# Editing an antibody Fv against a helix-turn-helix regulator

The target is a helix-turn-helix transcriptional regulator from Lactobacillales, possibly just one domain of it: MYKYLTEVNFEKNSLEYKNILVKLGKNIKHHRIEQDYSLTDVSVMTDISTSYLSKLENGKAPKPSVYTFLKICIAIKMEPRLLFNKVNLFLL

The starting binder is an antibody Fv: VH: QVQLVESGAEVKKPGSSVKVSCKASGGSIRTYEISWVRQAPGQGPEWMGGIIPILDTTKYAPKFQGRVTITADDFAGTVYMELSSLRSEDTAMYYCAKVDYTDDNTFFFVWGKGTTVTVSS VL: QSVLTQPPSVSAAPGQKVTISCSGSSSNIGRGDVSWYQQLPGTAPKLLIYDNDYRPSGIPDRFSGSKSGTSATLGITGLQTGDEADYYCGTGDRSLNEPGVFGGGTKLTVL

Modelled complex:
């Protein structure tokens, strides 16, 4: 039954991709709050606007890049592997 | 984690004003939104407004717009809320809270102990 | 009356499970995230859950949250007498232009 993996359209307005972006954003947000960083703190450290950071944390940021995620992880002392916590592509 | 302590309880006459302070210890509040929330006896909390001290950016609930003023002391780690034209319906417990926001939402992750404002004739 | 509706009270025996509902609309719960607060008698509210289902550090896993459509639910298992408190849901409301709106509260009695 491995054929299930070929039915996922990951690029085309996929709900699966959108849900993953929300999970990535929430993992950042939860770590930021636990480390006691405000959006303003992260904005100053990364030179990213608080508006964009807020959208990113809610999975709504346009064209998020690996570079952007890594800058944020450095600012909030987050190991990059934690960005993908509880992300499961096979049990969506 | 920061602790928040509001100034002492107040008894006020109708038509007067009250100014309550919220002092932080054990951490900084300068980059956070600090909100004021009140709770009348037997009722749920009611958001009044907030400030981000370093930005001097304020927001007010429409119900309180024009009667509430929120300010911050940049150096003392203190936030103030002044409520004017007091009436008996303003009798409540008043809290300051450290908040985080995304889009239009706010959640309140550190609350002060609260202080009572009583408005009686 | 709050735009977020909670039952006025719920009760259960120690060790049992209870759920507390929070009913809203498309202008609040339907578009935003829900938080839950515990208020023990004579104390300030305390955050239990934010982002619908996330427990901050220090909140026992017997507290849980979920959201579906325009409704949210707080679940409490293994009830203890120390859980006797008022519980509030919170979220933003776009039509009221308020980022922090709370329910009227639910009084939990542990018998």

The site spans the target's helical stretch from K26 to E34, a loop of D36, Y37 and S38, and helical residues beyond it, including T40, D41, S54 and N58. At the outset, the binder's heavy CDR-H1 meets the loop, heavy CDR-H3 reaches R32, I33 and D36, and the light chain faces K26, K29, H30 and E34.

Binder residues are marked heavy or light and numbered sequentially along each chain, without an antibody numbering scheme. Each trial edits the template, meaning the best design up to that point. All structures and binding outcomes here come from computation rather than measurement.

## 1. Heavy Y101R

Heavy Y101R, in CDR-H3, is predicted to stabilize the complex. Both the tyrosine and the arginine only graze the target's L39, so direct contacts don't explain the gain. Nearby, heavy N105 gains a hydrogen bond to the target's N58, while heavy D103 loses its salt bridge to K60, which may reflect a shift in the loop. Heavy R101 enters the template.

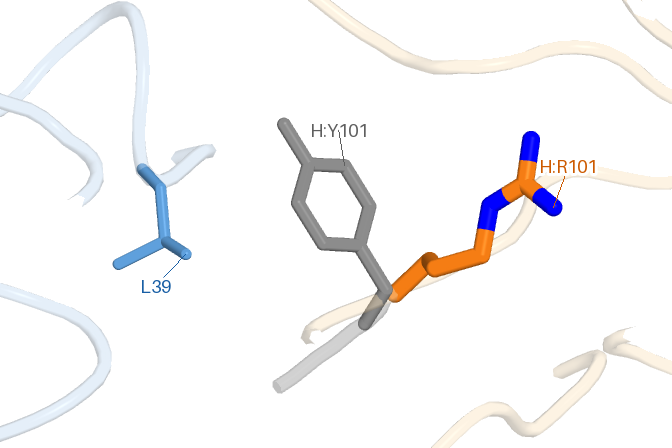
Heavy Y101R beside the target's L39, with the old side chain in gray, the new one in orange and target residues in blue. Each close-up shows one of several predicted models, with close polar atoms joined by dashes; the description keeps to bonds found in a majority of the models.

## 2. Heavy R101F + light Y54L

With heavy R101F + light Y54L, the design is far less likely to bind, by the model. In the template, heavy R101 brushes the target's L39 and light Y54, in CDR-L2, rests against H30. The edited Fv cannot be placed reliably, leaving no new contacts to read. Losing the charge or the ring against H30 could be responsible, and the template stands.

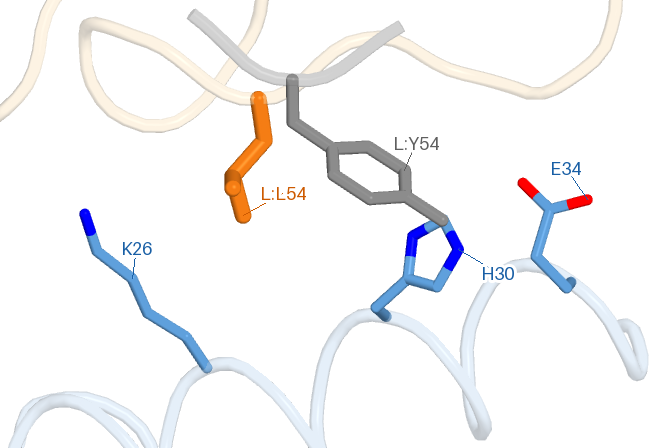
Light Y54L with the target's K26, H30 and E34.

## 3. Heavy D100Y + heavy T102P

The CDR-H3 pair heavy D100Y + heavy T102P is predicted to destabilize the complex severely. Heavy D100 forms a salt bridge with the target's R32 and lies against I33. Tyrosine touches K29, R32, I33 and L39 and hydrogen-bonds to E57, but cannot supply the charge. Proline, which restricts the backbone, loosens the contact heavy T102 has with S54.

Light D33 also loses its salt bridge to the target's K26. The wider contact apparently fails to make up for these losses, and neither edit is kept.

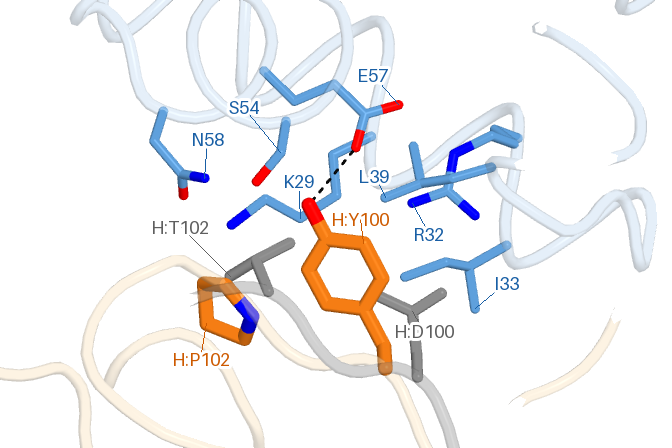
Heavy D100Y + heavy T102P among the target's K29, R32, I33, L39, S54, E57 and N58.

## 4. Heavy N105F + light Y50D

Heavy N105F + light Y50D makes binding less likely, by the model. In CDR-H3, phenylalanine gives up the asparagine's hydrogen bond to the target's N58 and finds no lasting partner. Light Y50, a framework residue, trades its packing against H30 for a salt bridge from aspartate to K29. That lysine already pairs with light D51, so another acid may add little. The template is unchanged.

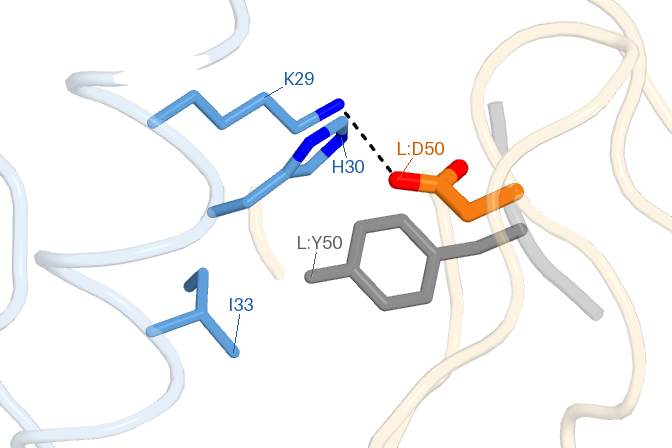
Light Y50D near the target's K29, H30 and I33.

## 5. Heavy N105R

On its own, heavy N105R is predicted to destabilize the complex. Arginine leans on the target's N58 instead of hydrogen-bonding to it, and brings a positive charge close to K60. Repulsion plausibly contributes, since the design slips even though heavy D103 gains hydrogen bonds to S54 and N58. Asparagine stays.

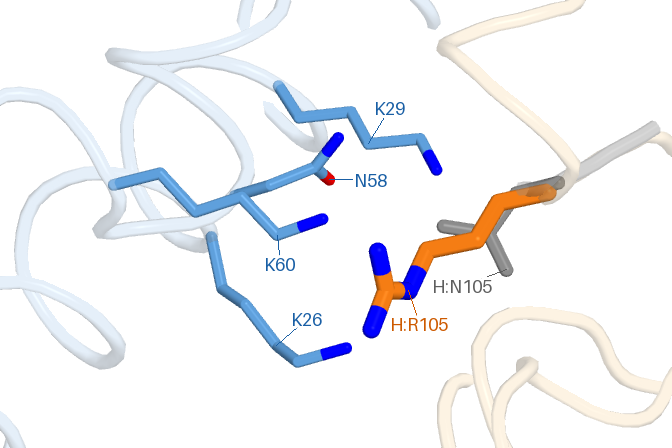
Heavy N105R with the target's K26, K29, N58 and K60.

## 6. Heavy Y32T + light D33Y

The model finds heavy Y32T + light D33Y less likely to bind. Heavy Y32, in CDR-H1, lies along the target's D36, Y37 and S38 and hydrogen-bonds to their backbone and to the D36 side chain. The shorter threonine scarcely reaches S38, and neighboring heavy T31 loses contacts with S38 and D41.

In CDR-L1, tyrosine removes the salt bridge from light D33 to the target's K26 and only skims that lysine and N58. Either loss could matter, and both edits are dropped.

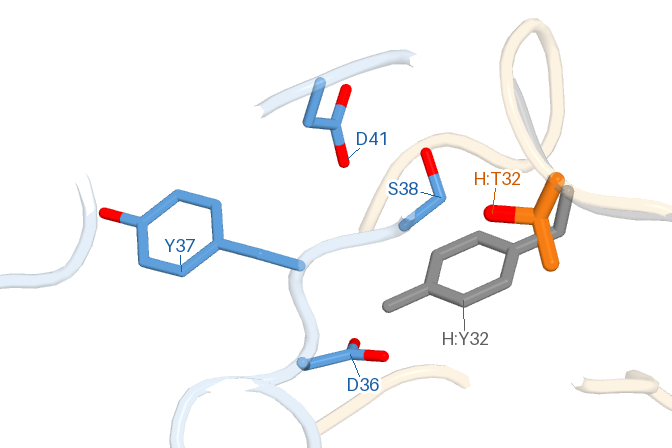
Heavy Y32T beside the target's D36, Y37, S38 and D41.

## 7. Heavy D100G + light Y50S

A large destabilization is predicted for heavy D100G + light Y50S. The model yields no dependable arrangement of the complex. Glycine has no side chain to pair with the target's R32 or cover I33, and serine is much smaller than the ring that meets H30. Removing support from both chains at the same helix may be too much, so the template holds.

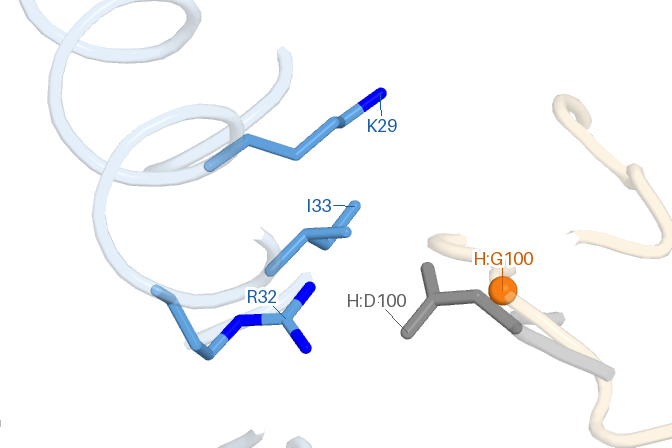
Heavy D100G with the target's K29, R32 and I33.

## 8. Heavy Y32H + heavy F109L

Heavy Y32H + heavy F109L is more likely to bind, by the model. Histidine keeps a ring against the target's S38 but gives up the tyrosine's hydrogen bonds to the loop. In CDR-H3, heavy F109 grazes D36, whereas the leucine grazes I33, a more natural partner for a hydrocarbon side chain.

The contacts offer no clear account of the gain, especially as the bond from heavy N105 to the target's N58 also disappears. Both edits join the template.

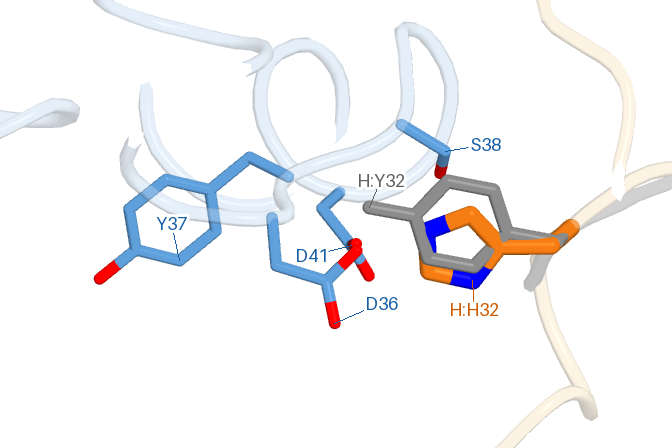
Heavy Y32H beside the target's D36, Y37, S38 and D41.

## 9. Heavy H32T

The single edit heavy H32T is predicted to destabilize the complex. The histidine's packing against the target's S38 dwindles to a faint touch, and the return of heavy N105's hydrogen bond to N58 does not rescue the design. Together with trial 6, this suggests that threonine is too short to cover the loop as a ring does. Histidine remains.

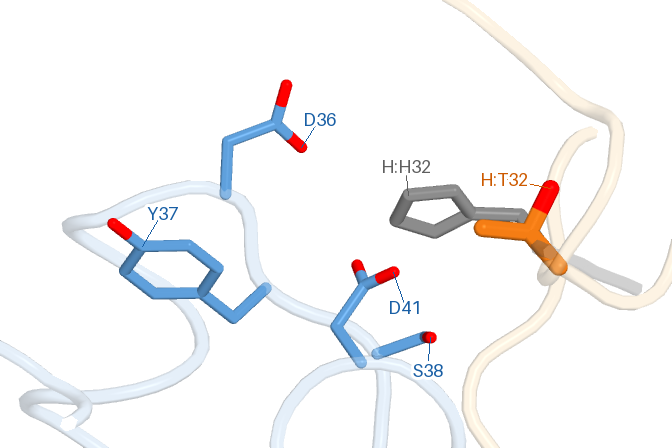
Heavy H32T with the target's D36, Y37, S38 and D41.

## 10. Heavy T102S + heavy F107V

Heavy T102S + heavy F107V, both in CDR-H3, is predicted to stabilize the complex. In the template, heavy T102 hydrogen-bonds to the target's N58, while serine only brushes S54 and N58. Heavy F107 sits against K29 and I33, while valine makes no consistent contact. Heavy D103 also loses its backbone hydrogen bond to S54.

These losses don't explain an improvement. Smaller side chains might let the rest of the interface settle, but neither edit can be credited separately. Both are carried forward.

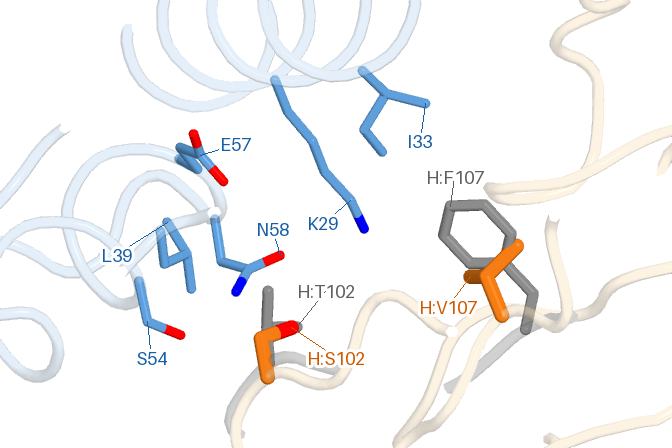
Heavy T102S + heavy F107V near the target's K29, I33, L39, S54, E57 and N58.

## 11. Heavy S102R + light Y50F

Binding becomes less likely, by the model, with heavy S102R + light Y50F. Phenylalanine preserves the tyrosine's contacts with the target's H30 and I33. Arginine, unlike the serine, presses against K29, placing like charges together. Light D33 and light D51 both lose their salt bridges to K26. The added charge is the likelier culprit, though the missing hydroxyl is not tested alone. The template stays as it is.

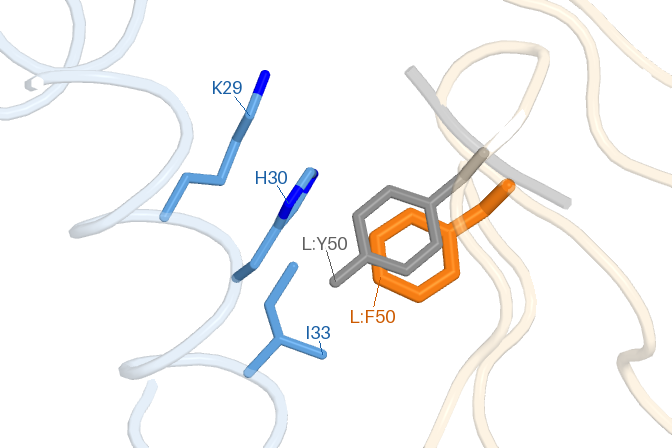
Light Y50F with the target's K29, H30 and I33.

## 12. Heavy D103N + light S57R

Heavy D103N + light S57R leaves predicted stability about the same. Where the aspartate only skims the target's S54, asparagine makes a backbone hydrogen bond to it and contacts N58. In CDR-L2, arginine keeps the serine's backbone hydrogen bond to E34 and adds a salt bridge. These extra contacts bring no clear benefit, and the pair is not adopted.

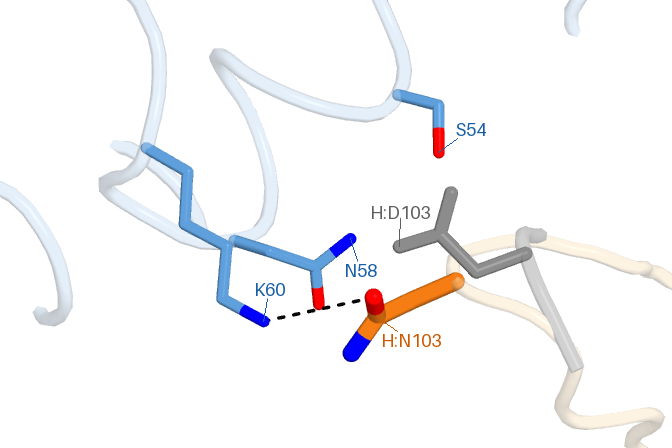
Heavy D103N near the target's S54, N58 and K60.

## 13. Light D51N + light Y54W

The CDR-L2 pair light D51N + light Y54W is predicted to destabilize the complex. Light D51 forms salt bridges with the target's K26 and K29 and a hydrogen bond with H30. Asparagine, similar in shape but neutral, retains only packing against K26.

Tryptophan stays against the target's H30 and hydrogen-bonds to it, but loses the tyrosine's bond to E34. Heavy L109 also loses its packing against I33. The missing charge seems the strongest explanation, although it is not isolated. Neither edit is retained.

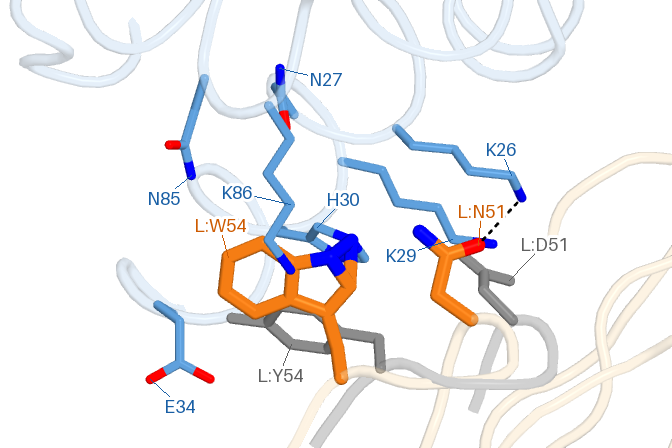
Light D51N + light Y54W with target residues including K26, K29, H30 and E34.

## 14. Heavy I52L + light Y50W

By the model, heavy I52L + light Y50W is less likely to bind. In CDR-H2, isoleucine and leucine alike just reach the target's T40. Tryptophan keeps the tyrosine's contacts with H30 and I33 and extends to K29, while light D51 loses its salt bridge to that lysine. The larger ring may crowd out the charge pair. The template is kept.

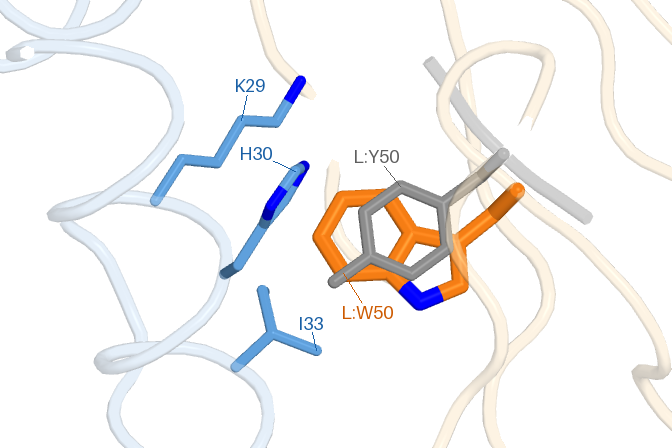
Light Y50W against the target's K29, H30 and I33.

## 15. Heavy H32Y + heavy L55K

Little change in stability is predicted for heavy H32Y + heavy L55K. Tyrosine keeps the contact with the target's S38 and restores hydrogen bonds to D36 and Y37. In CDR-H2, leucine grazes T40, and lysine grazes T40 and T50. Unless the edits offset each other, either ring seems to serve at heavy position 32. The template keeps its histidine and leucine.

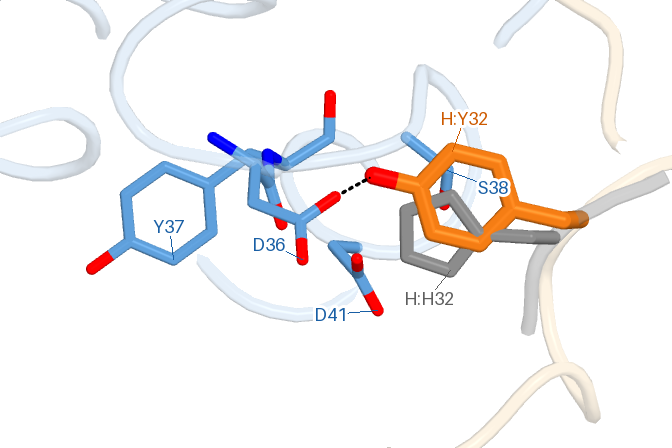
Heavy H32Y beside the target's D36, Y37, S38 and D41.

## 16. Light S57T

Light S57T is about as likely to bind as the template, by the model. Threonine preserves the backbone hydrogen bond to the target's E34 and adds one through its side chain, while heavy H32 gains a bond to D36. As in trial 12, further contact with E34 seems to offer little. Serine stays.

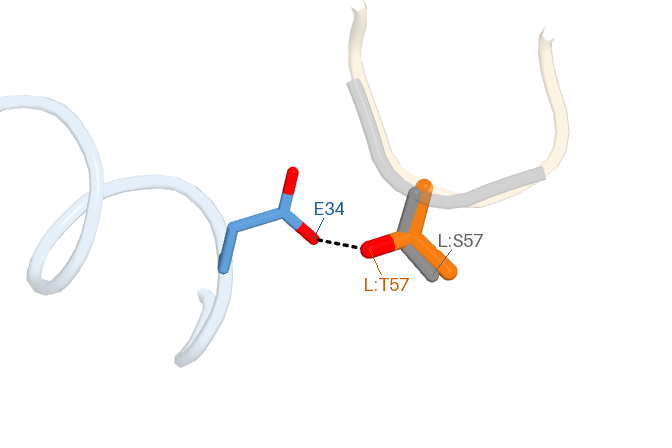
Light S57T next to the target's E34.

## What this target wants

The best design comes from trial 10 and carries heavy Y32H + Y101R + T102S + F107V + F109L, with the light chain unchanged. It is far more likely to bind than the start, by the model, and its interface is predicted with confidence.

Its sequence is: VH: QVQLVESGAEVKKPGSSVKVSCKASGGSIRTHEISWVRQAPGQGPEWMGGIIPILDTTKYAPKFQGRVTITADDFAGTVYMELSSLRSEDTAMYYCAKVDRSDDNTVFLVWGKGTTVTVSS VL: QSVLTQPPSVSAAPGQKVTISCSGSSSNIGRGDVSWYQQLPGTAPKLLIYDNDYRPSGIPDRFSGSKSGTSATLGITGLQTGDEADYYCGTGDRSLNEPGVFGGGTKLTVL

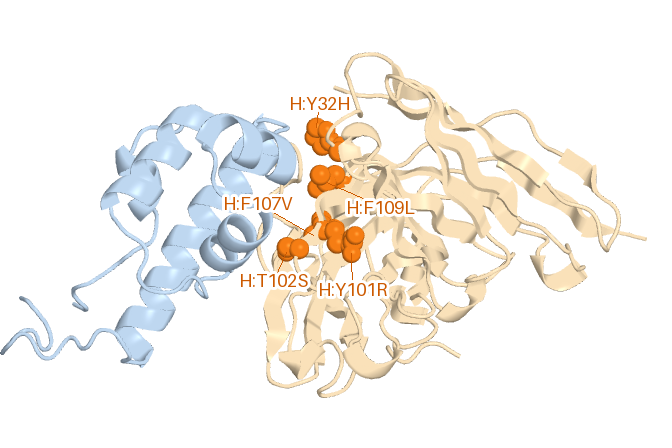
The whole final complex, with the target in pale blue, the binder in pale orange and side chains that differ from the start as orange spheres.

The predictions favor acids facing the target's basic helix: heavy D100 for R32, light D33 for K26, and light D51 for K26 and K29. They also favor tyrosines at light 50, against H30 and I33, and light 54, against H30 and E34. Designs replacing any of these fare worse, though always alongside another edit.

At the target's loop, the predictions favor a ring at heavy 32 against S38, either histidine or tyrosine. Heavy T31 holds S38, T40 and D41, and heavy K98 pairs with D36, though neither is varied. Light 57 meets E34 through its backbone and seems tolerant of different side chains.

In CDR-H3, the model prefers arginine at heavy 101 and, as parts of paired edits, the smaller heavy S102, V107 and L109, with the leucine against the target's I33. It argues against threonine at heavy 32, positive charges beside the target's K29 or K60, and extra bulk that costs an existing salt bridge.